# Side-chain swaps in an antibody Fv against the Pik-1 HMA domain

The target was the HMA domain of Pik-1, a disease resistance protein from japonica rice. The site mixed small and hydrophobic side chains with charged ones, notably lysines.

Target sequence: MQKIVFKIPMVDDKSRTKAMSLVASTVGVHSVAIAGDLRDEVVVVGDGIDSINLVSALRKKVGHAELLQV

Starting Fv: VH: EVQLVQSGAEVKKPGASVKVSCKASGYTFTNFIMHWVRQAPGQGLEWIGGILPLVDFIKYRQKFQGRVTMTADTSTSTVYMELSSLRSEDTAVYYCARAYLDEEGDYISRAMGVWGQGTLVTVSS VL: DVQVTQSPSSLSASVGDRVTITCRSSQSLYFFEGVNLLSWYLHKPGKAPQLLIYEASNRASGVPDRFSGSGSGTDFTLTISSLQPEDFATYYCMQDYSFPRTFGQGTKVEIK

Modelled complex:
Amino acid sequence: MQKIVFKIPMVDDKSRTKAMSLVASTVGVHSVAIAGDLRDEVVVVGDGIDSINLVSALRKKVGHAELLQV
Amino acid sequence: EVQLVQSGAEVKKPGASVKVSCKASGYTFTNFIMHWVRQAPGQGLEWIGGILPLVDFIKYRQKFQGRVTMTADTSTSTVYMELSSLRSEDTAVYYCARAYLDEEGDYISRAMGVWGQGTLVTVSS
Amino acid sequence: DVQVTQSPSSLSASVGDRVTITCRSSQSLYFFEGVNLLSWYLHKPGKAPQLLIYEASNRASGVPDRFSGSGSGTDFTLTISSLQPEDFATYYCMQDYSFPRTFGQGTKVEIK
Repeated sequence: MQKIVFKIPMVDDKSRTKAMSLVASTVGVHSVAIAGDLRDEVVVVGDGIDSINLVSALRKKVGHAELLQV
Repeated sequence: EVQLVQSGAEVKKPGASVKVSCKASGYTFTNFIMHWVRQAPGQGLEWIGGILPLVDFIKYRQKFQGRVTMTADTSTSTVYMELSSLRSEDTAVYYCARAYLDEEGDYISRAMGVWGQGTLVTVSS
Repeated sequence: DVQVTQSPSSLSASVGDRVTITCRSSQSLYFFEGVNLLSWYLHKPGKAPQLLIYEASNRASGVPDRFSGSGSGTDFTLTISSLQPEDFATYYCMQDYSFPRTFGQGTKVEIK
């Protein structure tokens, strides 16, 4: 399974605590969420992930990200 | 400032369940993984699992899978860990722990920087 | 699961001694931009564990200079440059590269 998504702009609460501590401590994740209407997506799910090195470690530890789906 | 306050000691019989609470204060509760770690007498530290209240993310160490349940109540900033089918080897001090955040609040580590005071759970017949 | 193994399991030392504890991981803990996901903790009976070092070499806030961490990949070291009476404790490494988090067996440091 994978899924992915992203976007991110978590617009503080210190970029939503550095995008939920770099998307729940990455490797093969398994779940997460948030979503649209400007909560600003994320989603994820799991397995081998990497997703271009978790979008270059969420564009160097949480500043703009993107990717949207995969 | 940042505090994790756990519920009091418990004495249980084999086969029972125990539910330990960990009340957080001084930070944005939902945004950090809360870990549970235990230490049985004469043993080392053992990670049990972790929960990230903001989203659907829970991890359990496999040996506890099926016996442990972690839940979070955002209205009281409290995480619960329930362990069922207790055995004598589950006698331990149980700790909750949160990720380390530097003094400036700018850098978060996966390391466990804040710990609750511990809850002794004794399982005896 | 990633395993980490400490050595020695215990040691005795005098105040002022330099103490070295090692931790070896079953796989590389190297992450992004030179970061190694290994942390060190101090634990005394009756107290909660205390974070000393995160990401292999960074001291947590309030931790004395005598504690330092080094290493990369699979081999890591905690050094106490000049042992103090309050450093009598059990020390643990933990890998936080992946879930489940796993601790070393612990190293008990006893003051002679």

All structures and binding outcomes here were computed, and none was measured. Numbering runs sequentially along each chain rather than following an antibody scheme. Each design was made from the best one so far, called the baseline.

## Heavy L54F

Heavy L54 in CDR-H2, which rested against target R16 and M20, became phenylalanine. Predicted binding deteriorated sharply versus the baseline. The Fv could no longer be placed reliably, perhaps because the rigid ring did not fit the space leucine had filled.

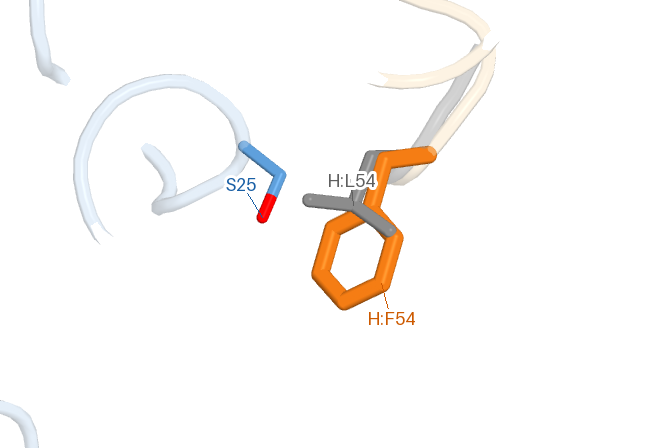
Heavy L54F near target S25, with the old binder overlaid on the new pose, the old side chain gray, the new one orange and the target blue. Here and below, any dashes link polar atoms that lie close in one sampled model; the text follows the consensus of the predictions, so the two can differ.

## Heavy F57N

Heavy F57 in CDR-H2 covered target A24 and V29 and was swapped for asparagine. Relative to the baseline, modelled binding fell steeply. No dependable pose emerged; a small polar amide was probably a poor substitute on that hydrophobic patch.

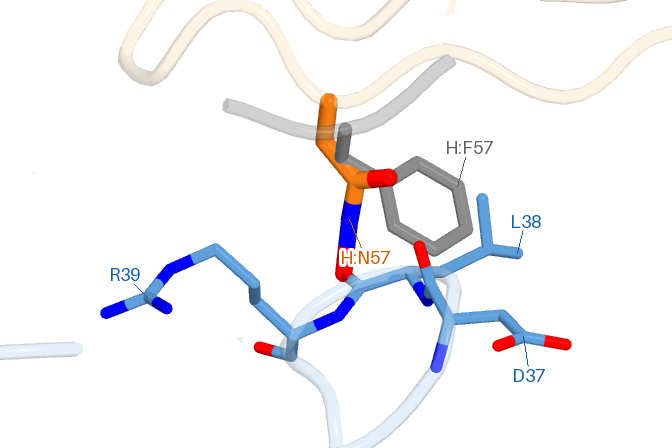
Heavy F57N with target D37, L38 and R39, the old binder overlaid on the new pose.

## Light S98N

Light S98 in CDR-L3, which only grazed target V27, became asparagine. The change slightly increased the binder's predicted affinity and was carried forward. Light N98 settled against target V27, so a little extra reach probably helped.

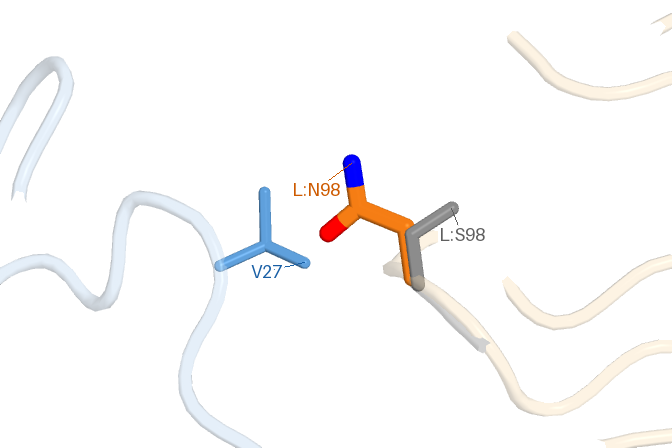
Light S98N beside target V27.

## Light N98Y

The new light N98, lying against target V27, next became tyrosine. With this swap applied, predicted binding was probably reduced, and asparagine stayed. The ring hardly reached target V27. Contacts also shifted elsewhere, with heavy V55 leaving target M20 and I34, suggesting that the extra bulk nudged the pose.

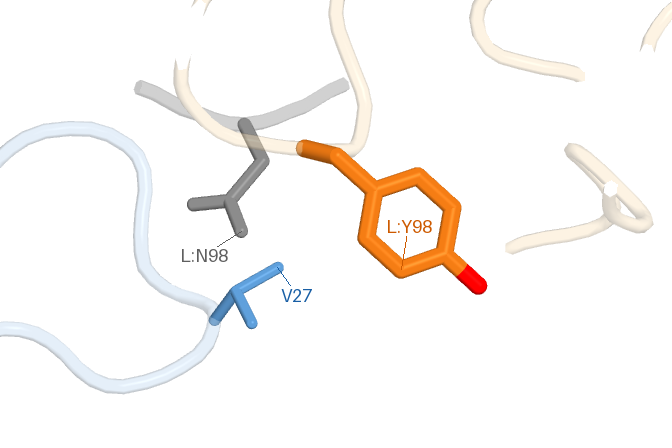
Light N98Y beside target V27.

## Heavy V55I and light F31Q

Heavy V55 in CDR-H2, touching target M20, V32 and I34, became isoleucine, while light F31 in CDR-L1, touching target L22, became glutamine. Computed affinity afterward stood far below the baseline's, and the pose was uncertain. Losing the aromatic contact was a plausible cause, but neither swap was tested alone.

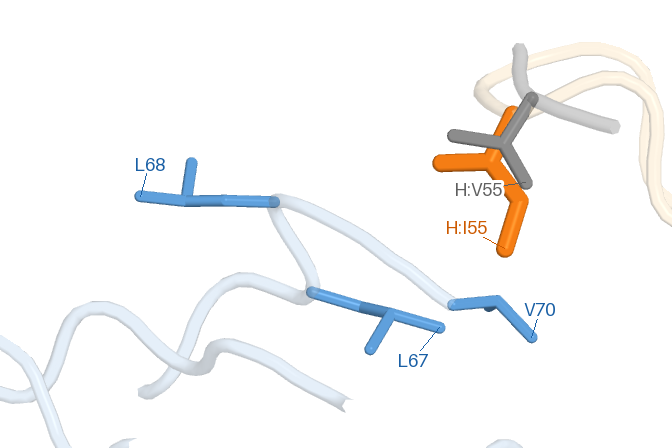
Heavy V55I with target L67, L68 and V70, the old binder overlaid on the new pose.

## Heavy I33F and light R101Y

Heavy I33 in CDR-H1 skimmed target S25, and light R101 in CDR-L3 hydrogen-bonded to it. They became phenylalanine and tyrosine, respectively. Predicted binding improved versus the baseline, and both were kept.

Heavy F33 lay across target S21 and A24, while light Y101 only brushed target S25. A ring covering those small side chains may have outweighed the lost hydrogen bond, though removing a positive charge facing a lysine-rich target could also have helped.

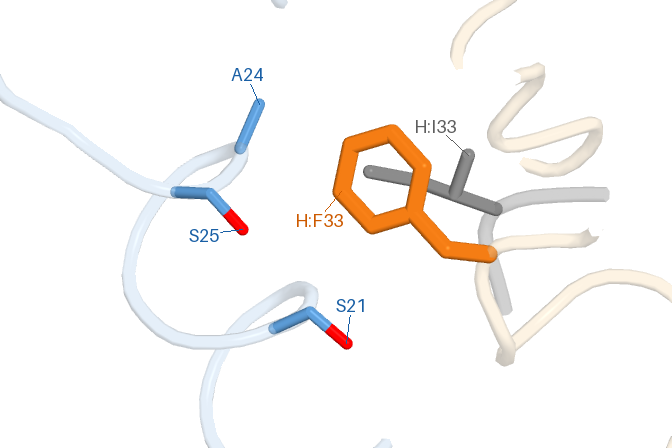
Heavy I33F with target S21, A24 and S25.

## Heavy F57Y and heavy E104W

Tyrosine replaced heavy F57 over target A24 and V29, and tryptophan replaced heavy E104, a CDR-H3 residue without a steady partner. Relative to the baseline, expected binding deteriorated greatly. With no trustworthy pose, either the added hydroxyl or the bulky indole could have been responsible.

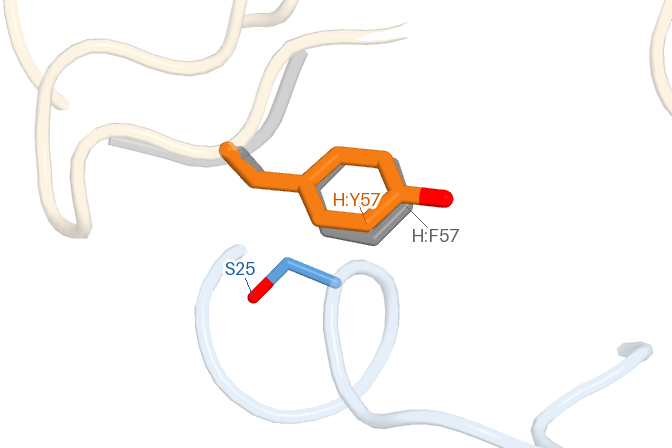
Heavy F57Y near target S25, the old binder overlaid on the new pose.

## Heavy G105N

Heavy G105 in CDR-H3, which had no lasting target contact, became asparagine. The change left predicted affinity about the same and was not kept. Asparagine found no partner either. The salt bridge from heavy D106 to target K14 disappeared, suggesting that it was not essential here.

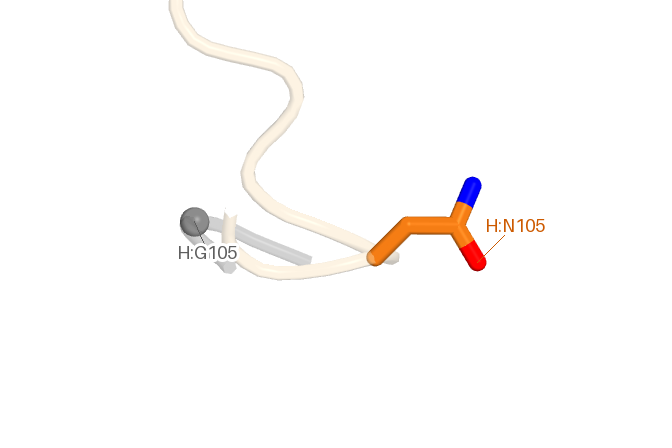
Heavy G105N, the old binder overlaid on the new pose, with no target residue close enough to draw.

## Heavy Y107Q

Heavy Y107 in CDR-H3 leaned on target K61 and became glutamine. With this swap applied, modelled binding was enhanced, giving a new baseline. Glutamine made only glancing contact with target K61, and heavy I108 came away from target T17, so the contacts did not explain the gain.

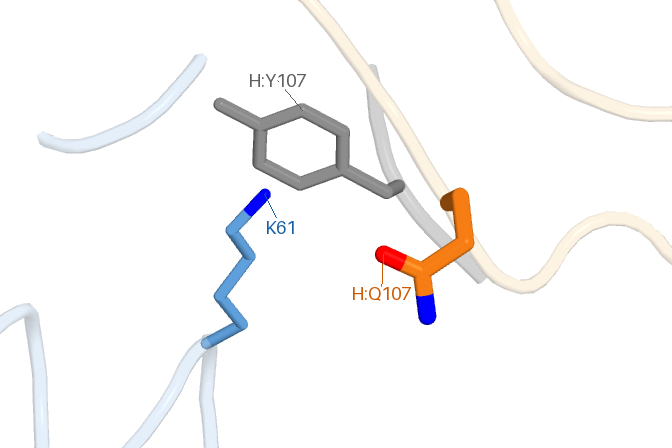
Heavy Y107Q beside target K61.

## Light E33Y and light N98V

Light E33 in CDR-L1, salt-bridged to target K60, became tyrosine, and light N98, against target V27, became valine. Predicted affinity afterward stood far below the baseline's. No reliable pose was found. Removing the lysine's acidic partner may have mattered, but the branched valine could have contributed too.

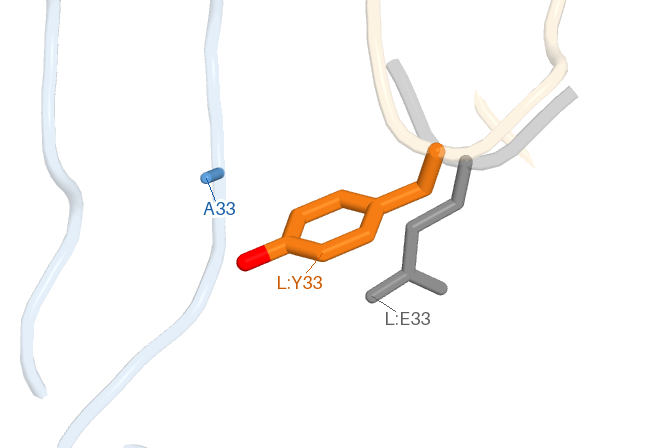
Light E33Y near target A33, the old binder overlaid on the new pose.

## Heavy L52I and heavy D106Y

Heavy L52 in CDR-H2, touching target M20, became isoleucine. Heavy D106 in CDR-H3, with a salt bridge to target K14 and a backbone hydrogen bond to K18, became tyrosine. Computed binding deteriorated severely versus the baseline, leaving the pose unresolved. Altered branching beside the methionine, or a large ring among the lysines, might have spoiled the fit.

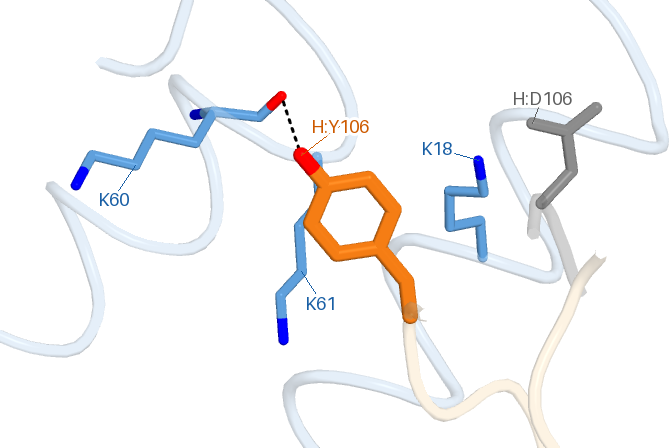
Heavy D106Y with target K18, K60 and K61, the old binder overlaid on the new pose.

## Heavy R110S and light F32Q

Heavy R110 in CDR-H3 lay along target S25 and became serine; light F32 in CDR-L1 met target A57 and K61 and became glutamine. Relative to the baseline, predicted binding dropped drastically. The complex had no convincing arrangement, possibly because both swaps removed broad contact surfaces.

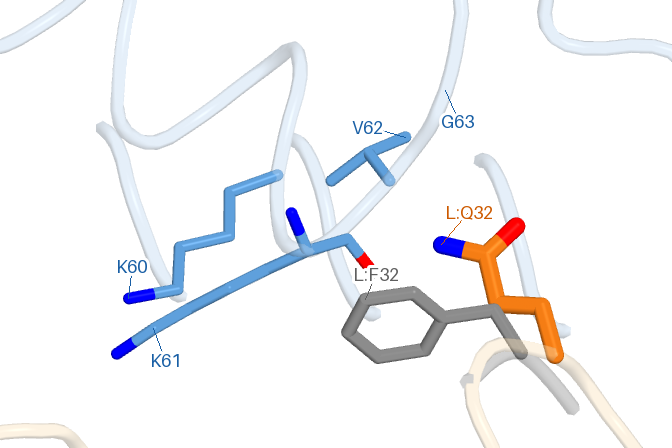
Light F32Q with target K60, K61, V62 and G63, the old binder overlaid on the new pose.

## Heavy N31D and light V35E

Heavy N31 in CDR-H1, hydrogen-bonded to target D13 and T17, became aspartate. Light V35 in CDR-L1, without a steady partner, became glutamate. Together the changes slightly increased predicted affinity, and both were carried forward.

Heavy D31 kept the bond to target T17 and formed a salt bridge with R16, while light E35 paired with target K61. The new polar contacts probably helped, perhaps partly offset by repulsion between heavy D31 and target D13.

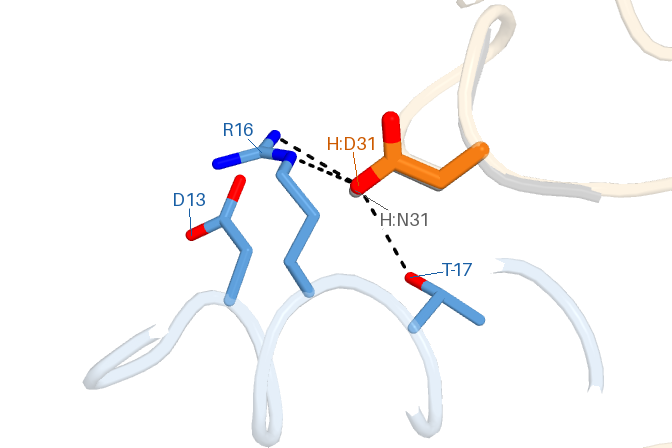
Heavy N31D with target D13, R16 and T17.

## Light F31D and light F32I

Light F31, against target L22 and A57, became aspartate, and light F32, against target S56 and A57, became isoleucine. With both applied, expected binding was reduced. Light D31 held no steady contact, and light I32 moved to target N53 and L54. Losing the rings probably loosened the fit of CDR-L1, even though light E33 picked up contacts nearby.

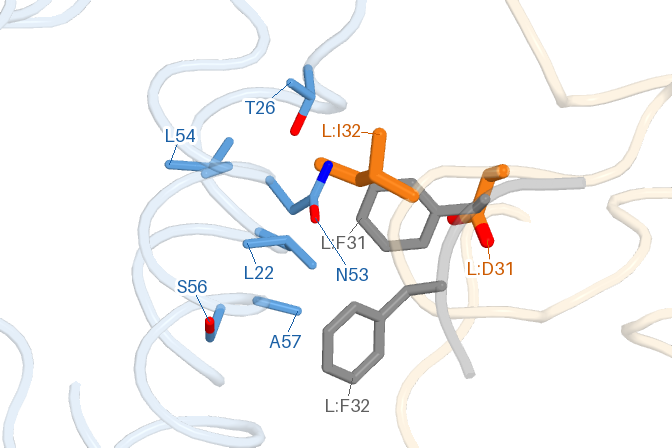
Light F31D and F32I with target L22, T26, N53, L54, S56 and A57.

## Heavy G105S and heavy R110H

Heavy G105, by now making a backbone hydrogen bond to target K14, became serine, and heavy R110, along target S25, became histidine. Modelled affinity afterward stood below the baseline's.

Histidine still met target S25, but serine had no steady contact, and the backbone bonds from heavy E104 and D106 to target K14 and K18 vanished. That suggested a shift in CDR-H3, which either swap could have caused.

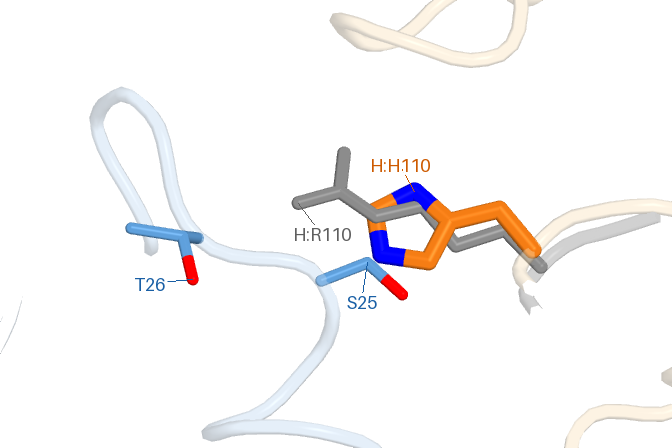
Heavy R110H with target S25 and T26.

## Heavy K59Q and light F31T

Heavy K59 in CDR-H2, hydrogen-bonded to the backbone of target V29, became glutamine. Light F31, on target L22 and A57, became threonine. Predicted binding deteriorated versus the baseline. Glutamine scarcely reached target V29 and threonine found no stable partner, so either loss could have accounted for the decline.

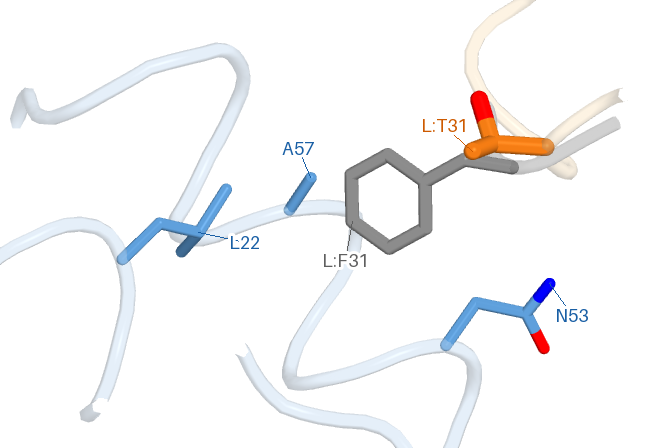
Light F31T with target L22, N53 and A57.

## Heavy D31T and light E35Q

Heavy D31, engaging target R16 and T17 close to D13, became threonine, and light E35, paired with target K61, became glutamine. Relative to the baseline, computed binding was about unchanged, so the acids stayed.

Threonine hydrogen-bonded to target T17, and glutamine to target K61. Neutral polar contacts apparently served about as well, perhaps because relief from target D13 repulsion balanced the lost salt bridges.

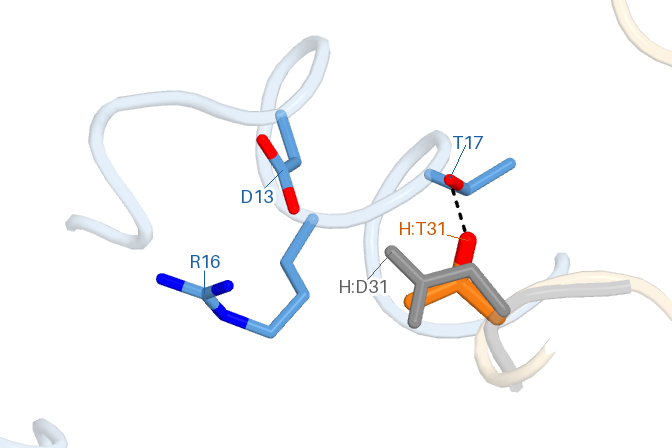
Heavy D31T with target D13, R16 and T17.

## Light F31L

Light F31, covering target L22 and A57, was swapped alone for leucine. The change decreased the binder's predicted affinity. Light L31 made a backbone hydrogen bond to target N53 but lost the ring's contacts, and light F32 left target S56. Hydrophobicity alone seemed insufficient; the ring's size and flat shape probably mattered.

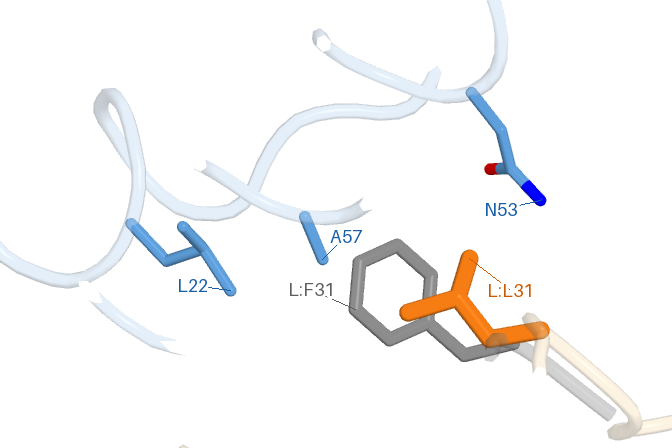
Light F31L with target L22, N53 and A57.

## The final design and what the target wants

The best design came from the heavy N31D and light V35E step and also carried heavy I33F and Y107Q and light S98N and R101Y. Its predicted binding was far better than the starting Fv's, with moderate confidence in the modelled interface.

Final Fv: VH: EVQLVQSGAEVKKPGASVKVSCKASGYTFTDFFMHWVRQAPGQGLEWIGGILPLVDFIKYRQKFQGRVTMTADTSTSTVYMELSSLRSEDTAVYYCARAYLDEEGDQISRAMGVWGQGTLVTVSS VL: DVQVTQSPSSLSASVGDRVTITCRSSQSLYFFEGENLLSWYLHKPGKAPQLLIYEASNRASGVPDRFSGSGSGTDFTLTISSLQPEDFATYYCMQDYNFPYTFGQGTKVEIK

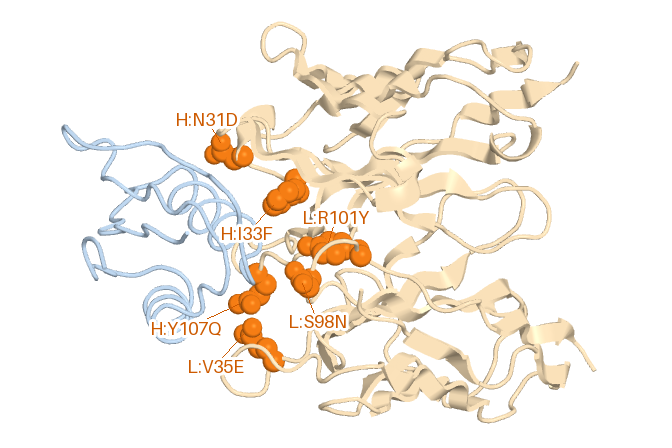
The whole final complex, with the target pale blue, the binder pale orange and side chains that differ from the start as orange spheres.

The predictions favored close hydrophobic coverage: heavy L52 and L54 at target M20, heavy F57 over target A24 and V29, and light F31 and F32 across target L22, S56 and A57. Single swaps supported heavy L54, heavy F57 and light F31 most directly. Heavy F33, covering target S21, A24 and S25, was favored together with light Y101.

Around that core, they favored polar partners for the target's basic residues: light E33 at target K60, and a CDR-H3 backbone able to reach target K14 and K18. Heavy 31 and light 35 did about equally well as a pair of acids or of neutral hydrogen bonders. Amides suited light 98 and heavy 107 better than tyrosine, though less certainly at light 98.

The swaps to avoid, by these predictions, were phenylalanine at heavy 54, asparagine at heavy 57 and removal of the ring at light 31. Replacing light E33 or heavy E104 or D106 with aromatics, or shortening heavy K59 or R110, also looked risky, although each was tried only alongside another swap.